Nanobody variants against a DUF1934 domain-containing protein

The target is a DUF1934 domain-containing protein from Erysipelotrichaceae: MHQHLYTKESQDLYVGEATYDIYDDYEQISYQELDGAKVTLRVYDDHAQIERVGDVHSILTFKENDDTTNLIKSEYGDMNIDLFTHLYRKSDNQVIIAYDVLQSHEHDGFKITFTMKGDLNEYN

The starting nanobody, numbered sequentially rather than by an antibody scheme: EVQLVESGGGLVQPGRSLTLSCAASGFISSTTIFGWYRQAPGKQRELVAAILVRWTNFADSVKGRFTISRDNAKNSIYLQMNSLRPEDTALYYCAAIDIFTFRHYWGQGTQVTVSS

Folding the sequences together gives this model.
């Protein structure tokens, strides 16, 4: 069973295989996008963390009904981005995150969905 | 799907000013960083300036002389270059990257030549 990961409904960022690992406080899902960026999703009980390592290095934290300040490193410079998370939902096969970027004056919301379609336990 | 088109390059005397424009078409989100790069013959490409919303960054060599701005209504990014010097001579590129999707976009460049 391949894991399928979707972000924002208007575009698919990744569809393919991922590595699943279990840690004391979180579950970890890791994959590499076609452009070579490495993505790590850490699923905690009350928040999620998405780390992307590529042309941009970001560590984004999503805690329901809360603000987070997140470091973005790029060749354009280092910056902090503030997010407000409206929704964090996790299930056996899905993680859904809805949030706003607080530096924007626009009312555009973002939604990220990770969908896993596994039929066996696959550790790495 | 996103295209970046630069304009405003040309030949200009030292000490004068020039404004570069970058028109963006297609989908642009609030999480897209825009930047200006330049490359002189025989040199590596270098970042000149970058903007995301209110955050800006500049190369040390242009601080105090260059400014960067964005006009959301025209979907355009501007580089104001003041007190130009011969060492500012280069091909200037508009570039963009989205910090969530990592989609990269590059313009074809516009030549700036500072010479008497």
């Amino acid at each position: 069973m391949h894991q399928h990961l979707y972000t924002k409904e208007s575009q698919d960022l990744y569809v393919g295989e991922a590595t699943y690992d279990i840690y004391d406080d979180y579950e970890q899902i890791s994959y590499q996008e076609l452009d070579g960026a490495k993505v790590t999703l850490r699923v905690y009980d009350d928040h999620a963390q998405i780390e992307r390592v590529g042309d941009v290095h970001s560590i984004l934290t999503f805690k329901e009904n809360d603000d987070t300040t997140n470091l973005i490193k790029s060749e354009y410079g280092d910056m902090n981005i503030d997010l407000f998370t409206h929704l964090y939902r996790k299930s056996d096969n899905q993680v859904i995150i809805a949030y706003d970027v607080l530096q924007s004056h626009e009312h555009d919301g973002f939604k990220i969905t990770f969908t896993m379609k596994g039929d066996l336990n696959e550790y790495n | 799907e996103v295209q970046l088109v630069e304009s405003g390059g040309g030949l200009v005397q030292p000490g004068r000013s020039l404004t570069l424009s970058c028109a963006a078409s297609g989908f642009i989100s609030s999480t897209t960083i825009f930047g200006w790069y330049r490359q002189a013959p025989g040199k590596q490409r270098e970042l000149v300036a970058a903007i995301l919303v209110r955050w800006t960054n500049f190369a040390d060599s242009v601080k105090g002389r260059f400014t960067i701005s964005r006009d959301n209504a025209k979907n355009s990014i501007y580089l104001q270059m003041n007190s130009l010097r011969p060492e500012d001579t280069a091909l200037y590129y508009c570039a963009a990257i989205d910090i969530f999707t990592f989609r990269h976009y590059w313009g074809q460049g516009t030549q700036v030549t500072v010479s008497s």

All structures and effects on binding described here are computed, not measured.

The first variant combines F34Y in CDR1 with I97P in CDR3. In the starting template, Phe34 only grazes target Tyr76, while Ile97 rests against target Asp55, Val56 and Tyr76. The pair underperforms in silico by a wide margin and yields no reliable binding pose. Proline may distort the loop, or the added hydroxyl may fit poorly inside the nanobody, but the two effects cannot be separated.

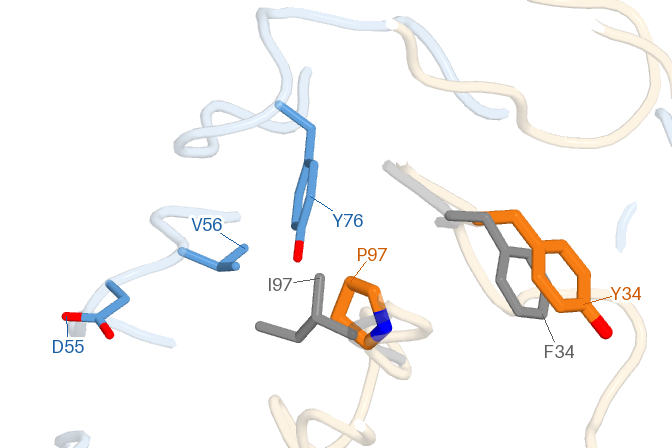
I97P and F34Y near target Asp55, Val56 and Tyr76, with old side chains gray, new ones orange and target residues blue. The close-ups each come from a single predicted structure, whose polar contacts are dashed; the description keeps to bonds found in a majority of the models.

S30T adds a methyl group to a CDR1 serine that lightly touches target Ser104 and Glu106. In silico it is about level with the template, which is kept. Thr30 lies against target Asp108 and hydrogen bonds to it through both backbone and side chain. Losses elsewhere, including the bond from binder Arg54 to target His105, may cancel that gain.

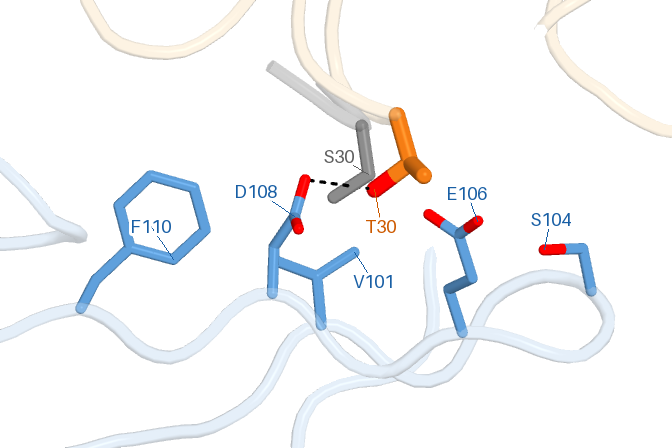
S30T with target Ser104, Glu106 and Asp108.

I33G removes a CDR1 side chain that sits against target Tyr76 and Met79. This variant underperforms in silico, and its placement on the target is uncertain. Glycine probably gives up useful hydrophobic contact with the ring and the methionine, and it may also loosen the backbone.

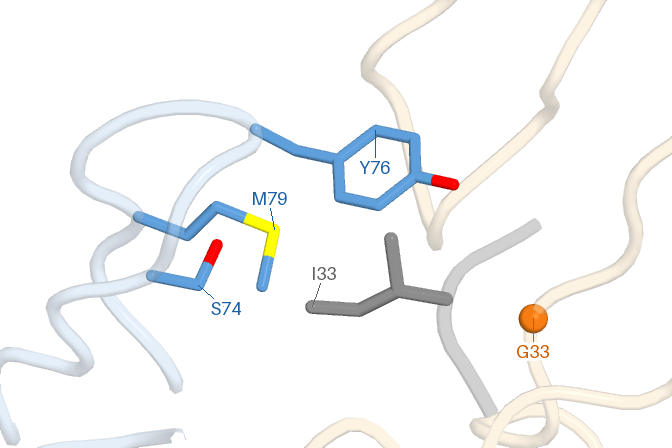
I33G beside target Ser74, Tyr76 and Met79.

G35F in CDR1 and A50Q in CDR2 enlarge two residues near target Tyr76, which Gly35 skims and Ala50 contacts directly. Together they fall far below the template in silico. No dependable complex emerges, and the likely explanation is that one or both new side chains take up space the tyrosine needs.

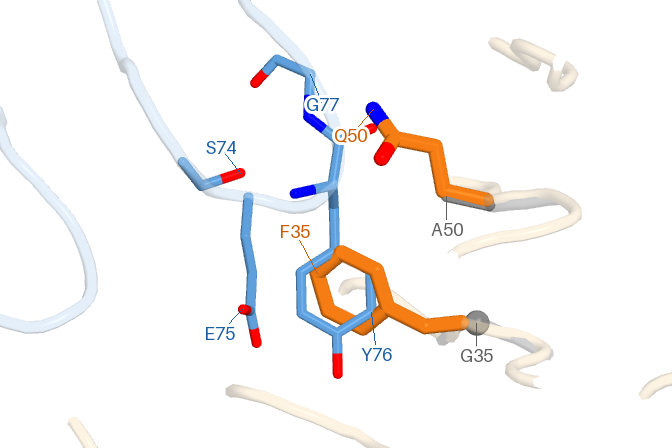
A50Q and G35F laid onto the template's pose, with target Ser74, Glu75, Tyr76 and Gly77.

The next variant pairs A50M, again beside target Tyr76, with F100D in CDR3, where the phenylalanine meets target Leu60, Tyr99 and Val101. It underperforms heavily in silico, with no trustworthy pose. A carboxylate is costly to bury in a hydrophobic patch, and methionine could crowd Tyr76, so either substitution may be responsible.

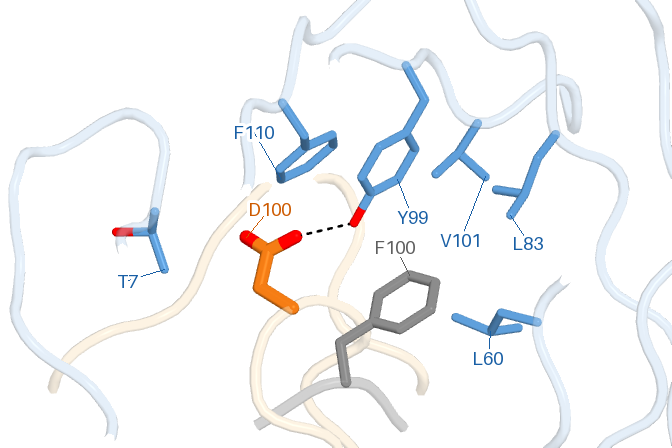
F100D among target Leu60, Tyr99, Val101 and Phe110.

F34P replaces the CDR1 phenylalanine that has only marginal contact with target Tyr76. The result is a large drop in silico, and the binder cannot be placed with confidence. So little direct contact is at stake that a structural cause seems more likely, since proline removes both the aromatic ring and a backbone hydrogen bond donor that may support the fold.

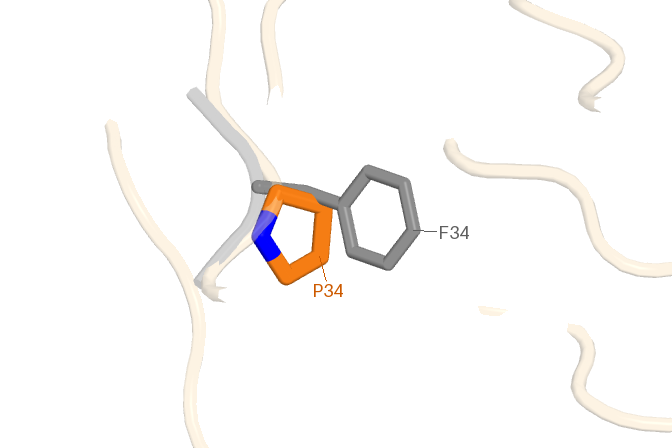
F34P laid onto the template's pose, with no target residue close enough to draw.

In CDR3, R103P replaces an arginine that hydrogen bonds to target Gln11. It outperforms the template in silico and is carried forward. Pro103 has no steady partner on the target, but the binder shifts: its Ser30, Ala50 and Leu52 now reach target Val101, Met79 and Ile72, respectively. Some contacts go, including that of binder Ile33 with Met79. The benefit may come from a stiffer loop, the loss of a positive charge, or both.

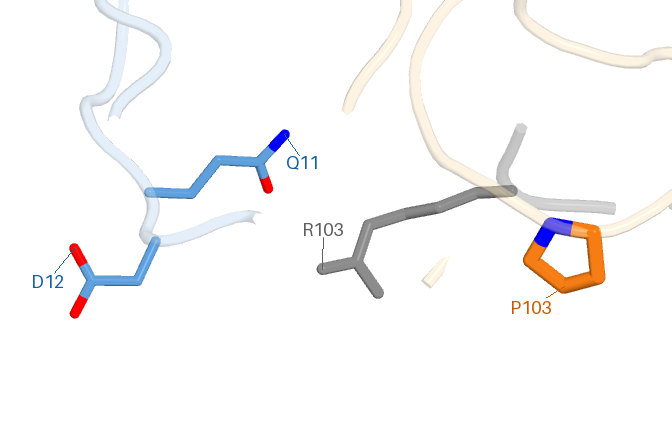
R103P near target Gln11 and Asp12.

On this new template, F27E and G35A both alter CDR1, where Phe27 leans on target Gln11 and Gly35 just reaches target Tyr76. In silico the variant underperforms badly. It adopts a different pose in which neither new residue keeps a stable target contact. Losing the ring may unsettle CDR1, or even a methyl group at position 35 may be too much.

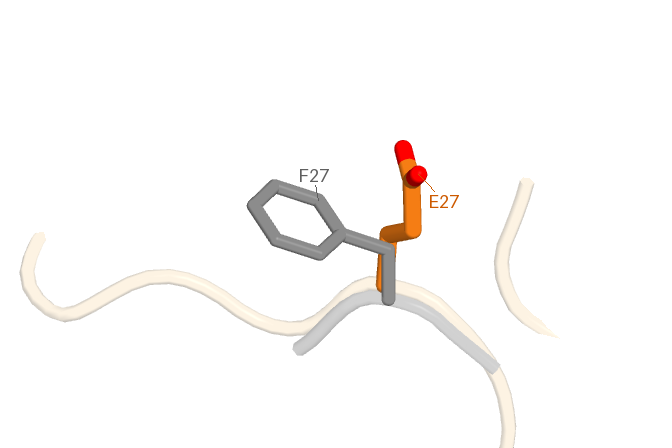
F27E with the template laid onto the variant's pose and no target residue within drawing range.

W55S shrinks a CDR2 tryptophan that lies against target Met79 and Asn80 and hydrogen bonds to the Asn80 backbone. The serine variant outperforms in silico and becomes the template. Ser55 keeps all of those interactions, and binder Asn57 gains a hydrogen bond to the backbone of target Asp78, although binder Ile99 loses touch with target Val56. The smaller residue plausibly lets CDR2 settle better along this target strand.

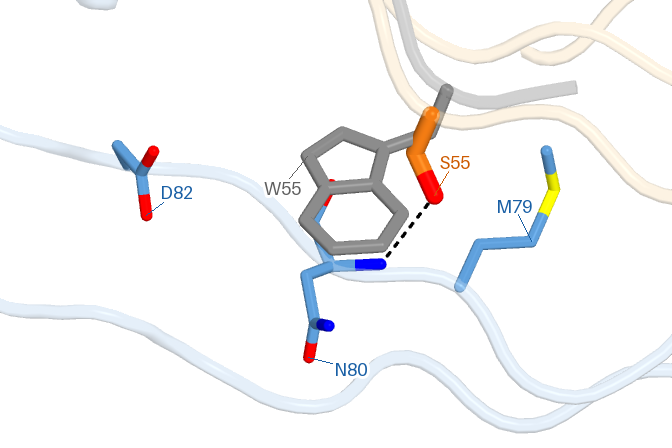
W55S with target Met79, Asn80 and Asp82.

I99F changes a CDR3 isoleucine that contacts target Ile72 and Ile81 while its backbone hydrogen bonds to target Arg52. Compared with the template, it underperforms in silico. The ring keeps both isoleucine contacts and adds target Val56 and Leu60, but binder Asn57 loses its bond to target Asp78, and binder Ser29 leaves target Phe110. The extra bulk may disturb the seating of the other loops.

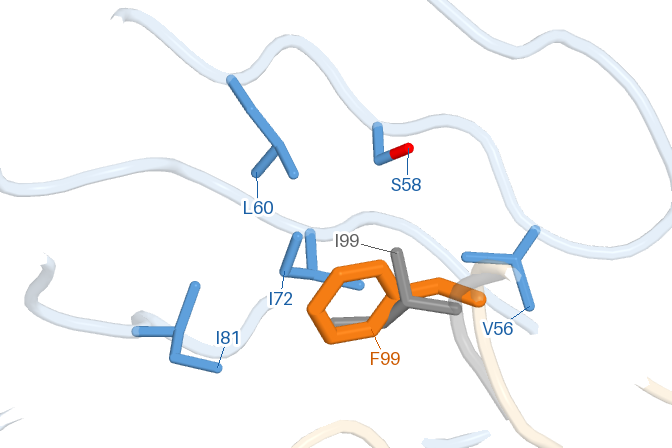
I99F among target Val56, Leu60, Ile72 and Ile81.

F27H comes together with S55L. Binder Phe27 now brushes target Glu9, and Ser55 sits against target Met79 and Asn80, bonded to the latter's backbone. The combination underperforms severely in silico. His27 gains a hydrogen bond to Glu9, while Leu55 keeps its neighbors but lacks the bond to Asn80, and the link from binder Asn57 to target Asp78 also disappears. Poorer pairing with the target backbone is a reasonable suspect, though His27 may contribute.

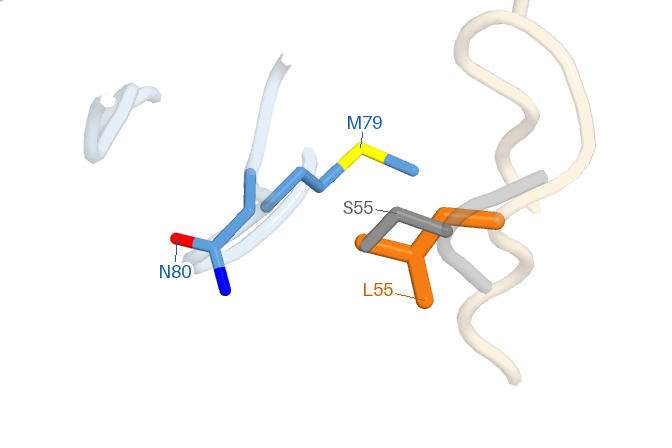
S55L beside target Met79 and Asn80.

A50P and I51M alter adjacent CDR2 residues. Ala50 nestles against target Tyr76 and Met79, whereas Ile51 hardly reaches Met79. The template far outperforms this variant in silico, and no convincing pose is found for it. Proline could disrupt the strand leading into CDR2, and methionine could change the internal packing behind it.

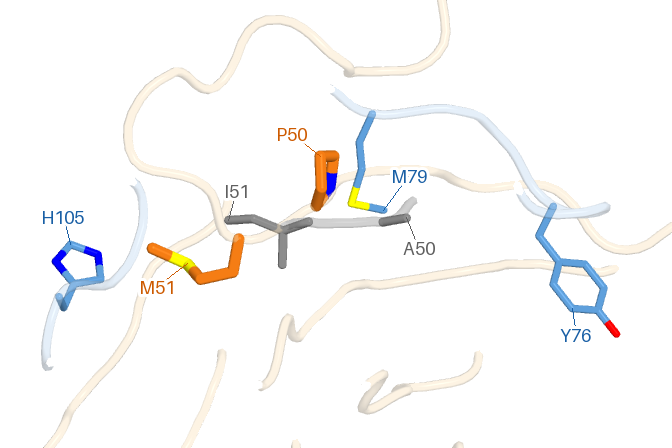
A50P and I51M with target Tyr76, Met79 and His105.

F58Y adds a hydroxyl to a CDR2 residue with no persistent target contact. Performance in silico is essentially unchanged, and the template keeps Phe58. Tyr58 also stays off the target, which probably explains the tolerance, even though binder Tyr37 loses its packing against target Glu75.

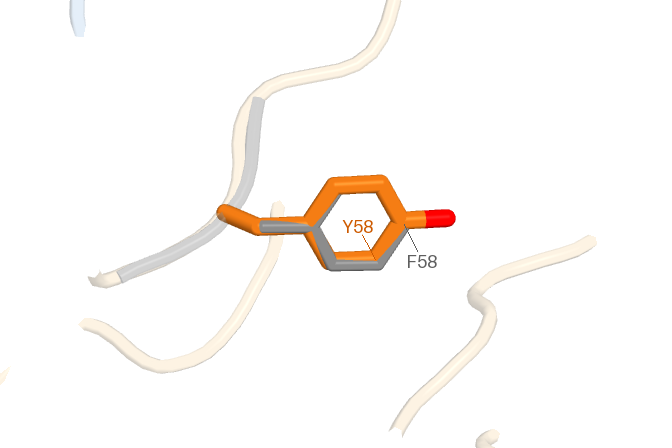
F58Y, with no target residue near enough to show.

L52F puts a ring in place of the CDR2 leucine that fits against target Ile72, Met79 and Ile81. It underperforms in silico. Phe52 touches the same residues and some hydrophobic contacts appear elsewhere, but binder Ala50 parts from Met79, and binder Ser55 loses both its packing and its hydrogen bond with target Asn80. The larger side chain seems to prop CDR2 away from the strand.

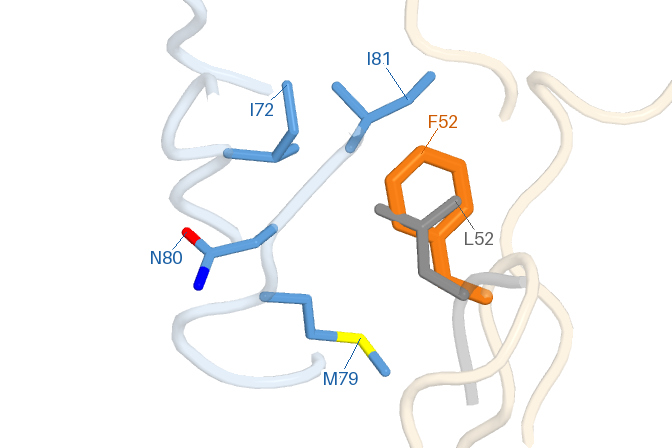
L52F with target Ile72, Met79, Asn80 and Ile81.

R54G and P103E replace a CDR2 arginine lying against target Gln103 and the CDR3 proline, which has no regular target partner. The variant roughly ties with the template in silico and is not adopted. Gly54 scarcely reaches Gln103, and Glu103 makes no lasting contact. Binder Ile33 regains target Met79 while binder Tyr37 loses its hold on target Glu75, so gains and losses may balance.

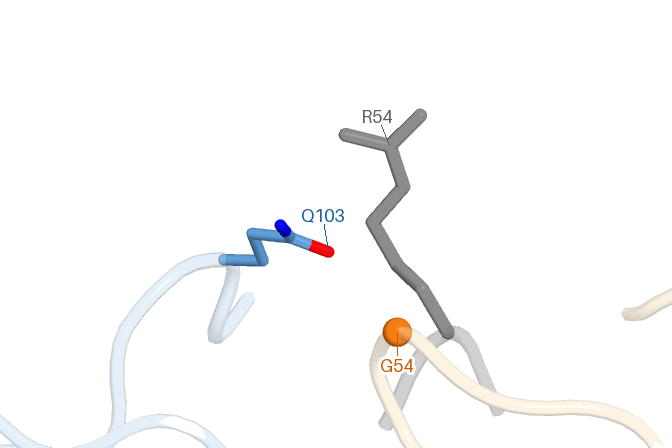
R54G beside target Gln103.

S55Y in CDR2 is combined with H104R in CDR3. Ser55 contacts target Met79 and Asn80 and bonds to the Asn80 backbone, while His104 lies against target Glu75 and Tyr76 and hydrogen bonds to the tyrosine. In silico, the pair underperforms by a large margin. Tyr55 finds a hydrogen bond to target Asp82 and Arg104 forms a salt bridge with Glu75, but their former bonds are gone, as is the one from the binder's Ala96 backbone to Tyr76. The new polar contacts appear to be poor replacements, though neither substitution can be blamed alone.

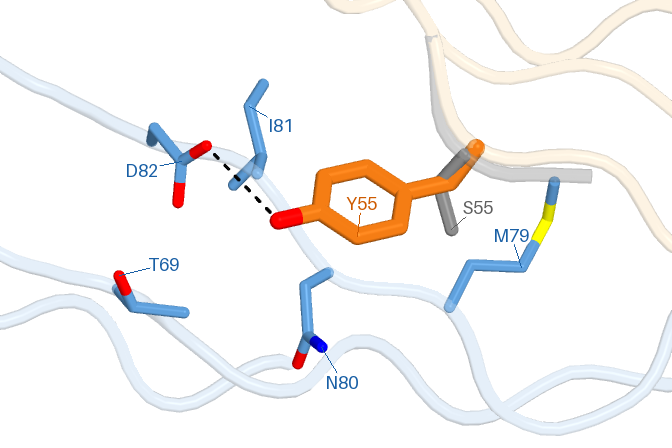
S55Y with target Met79, Asn80, Ile81 and Asp82.

A50M now appears by itself, lengthening the side chain that abuts target Tyr76 and Met79. It strongly underperforms in silico. Met50 retains only Met79, binder Ile33 also loses Tyr76, and binder Tyr37 lets go of target Glu75. This suggests that a long residue here disrupts the tyrosine's pocket, consistent with the earlier variants carrying methionine or glutamine at this position.

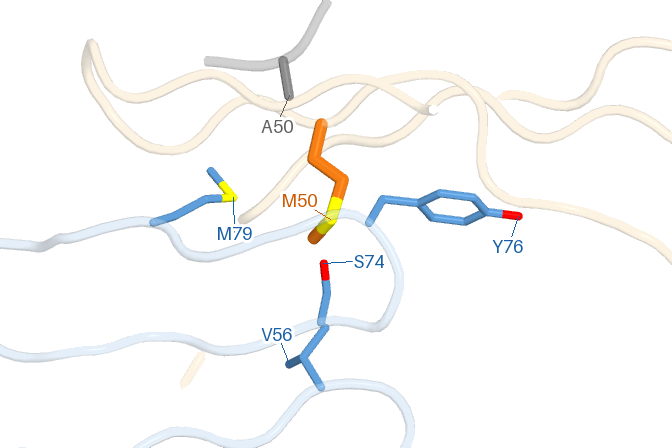
A50M among target Val56, Ser74, Tyr76 and Met79.

D98H and P103E both fall in CDR3, where Asp98 only skims target Val56 and Pro103 makes no steady target contact. This variant outperforms in silico and takes over as the template. Neither new residue engages the target any more than before, so direct contacts do not explain the gain. Elsewhere, binder Ile33 and Ile99 regain target Met79 and Val56, and the binder's Phe100 backbone bonds to target Arg52, while its Asn57 loses the bond to target Asp78. A change in loop shape or charge placement is plausible. P103E was about neutral alongside R54G, but D98H is never tested alone, so the credit belongs to the pair.

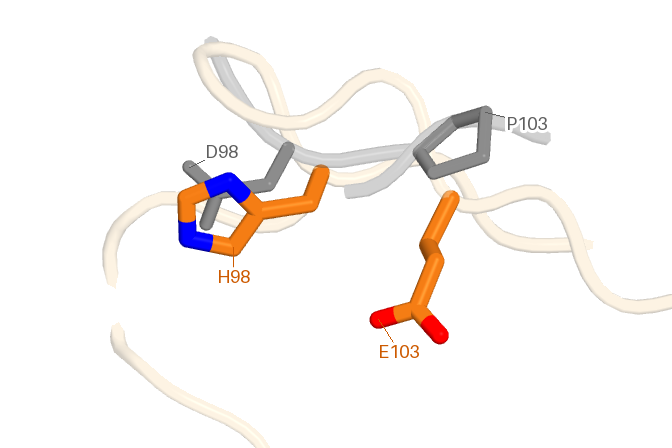
D98H and P103E, with no target residue close enough to draw.

I97P and F102D change two hydrophobic CDR3 residues. Ile97 contacts target Val56 and Tyr76, and Phe102 covers target Gly36, Ala37, Gly54, Asp55 and Val56. The variant underperforms the template in silico. Pro97 keeps both partners, but binder Ala95 and Ala96 lose their interactions with Tyr76, and Asp102 ends up against target Asp35. Repulsion between like charges, lost aromatic packing and a strained backbone could each play a part.

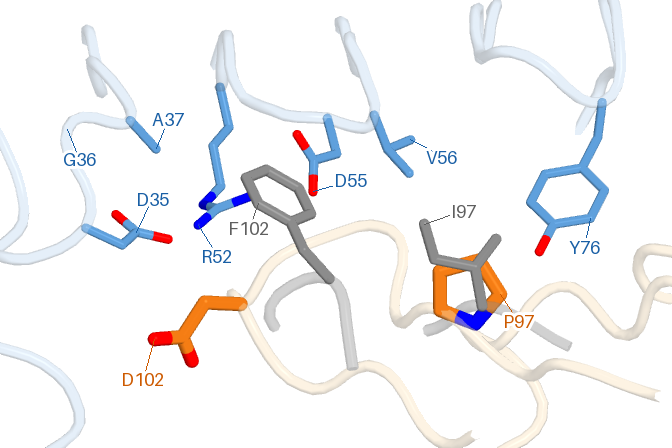
F102D and I97P with target Asp35, Gly36, Ala37, Val56 and Tyr76.

The best design overall carries W55S, D98H and R103E, the last reached by way of proline. It far outperforms the starting nanobody in silico and has a confidently predicted interface: EVQLVESGGGLVQPGRSLTLSCAASGFISSTTIFGWYRQAPGKQRELVAAILVRSTNFADSVKGRFTISRDNAKNSIYLQMNSLRPEDTALYYCAAIHIFTFEHYWGQGTQVTVSS

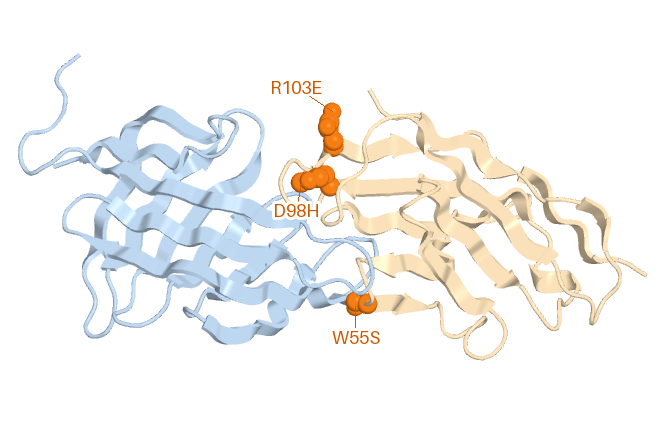
The whole final complex, with the target pale blue, the binder pale orange and side chains that differ from the start as orange spheres.

The predictions favor a binder that encloses target Tyr76 and Met79. Binder Ile33, Tyr37, Leu47, Ala50, Ala95 and Ile97 supply a largely hydrophobic lining, while Asn57, His104 and the Ala96 backbone hydrogen bond to Tyr76. Position 50 is best kept small, and position 35 probably is too, though that evidence comes only from paired substitutions.

Against target Ile72 and its neighbors, the predictions prefer aliphatic Leu52 and Ile99 to phenylalanine. At binder position 55 they favor a small polar residue that bonds to the backbone of target Asn80. Aromatic rings appear well suited to position 100, against target Arg52 and Leu60, and to position 102, over the target surface from Gly36 to Val56. His98 with Glu103 is the favored CDR3 combination despite little direct contact.

The changes to avoid for predicted binding are extra bulk at 50, 52 or 99, glycine at 33 and proline at 34. With less certainty, because they come only in pairs, the same goes for proline at 50 or 97 and aspartate at 100 or 102.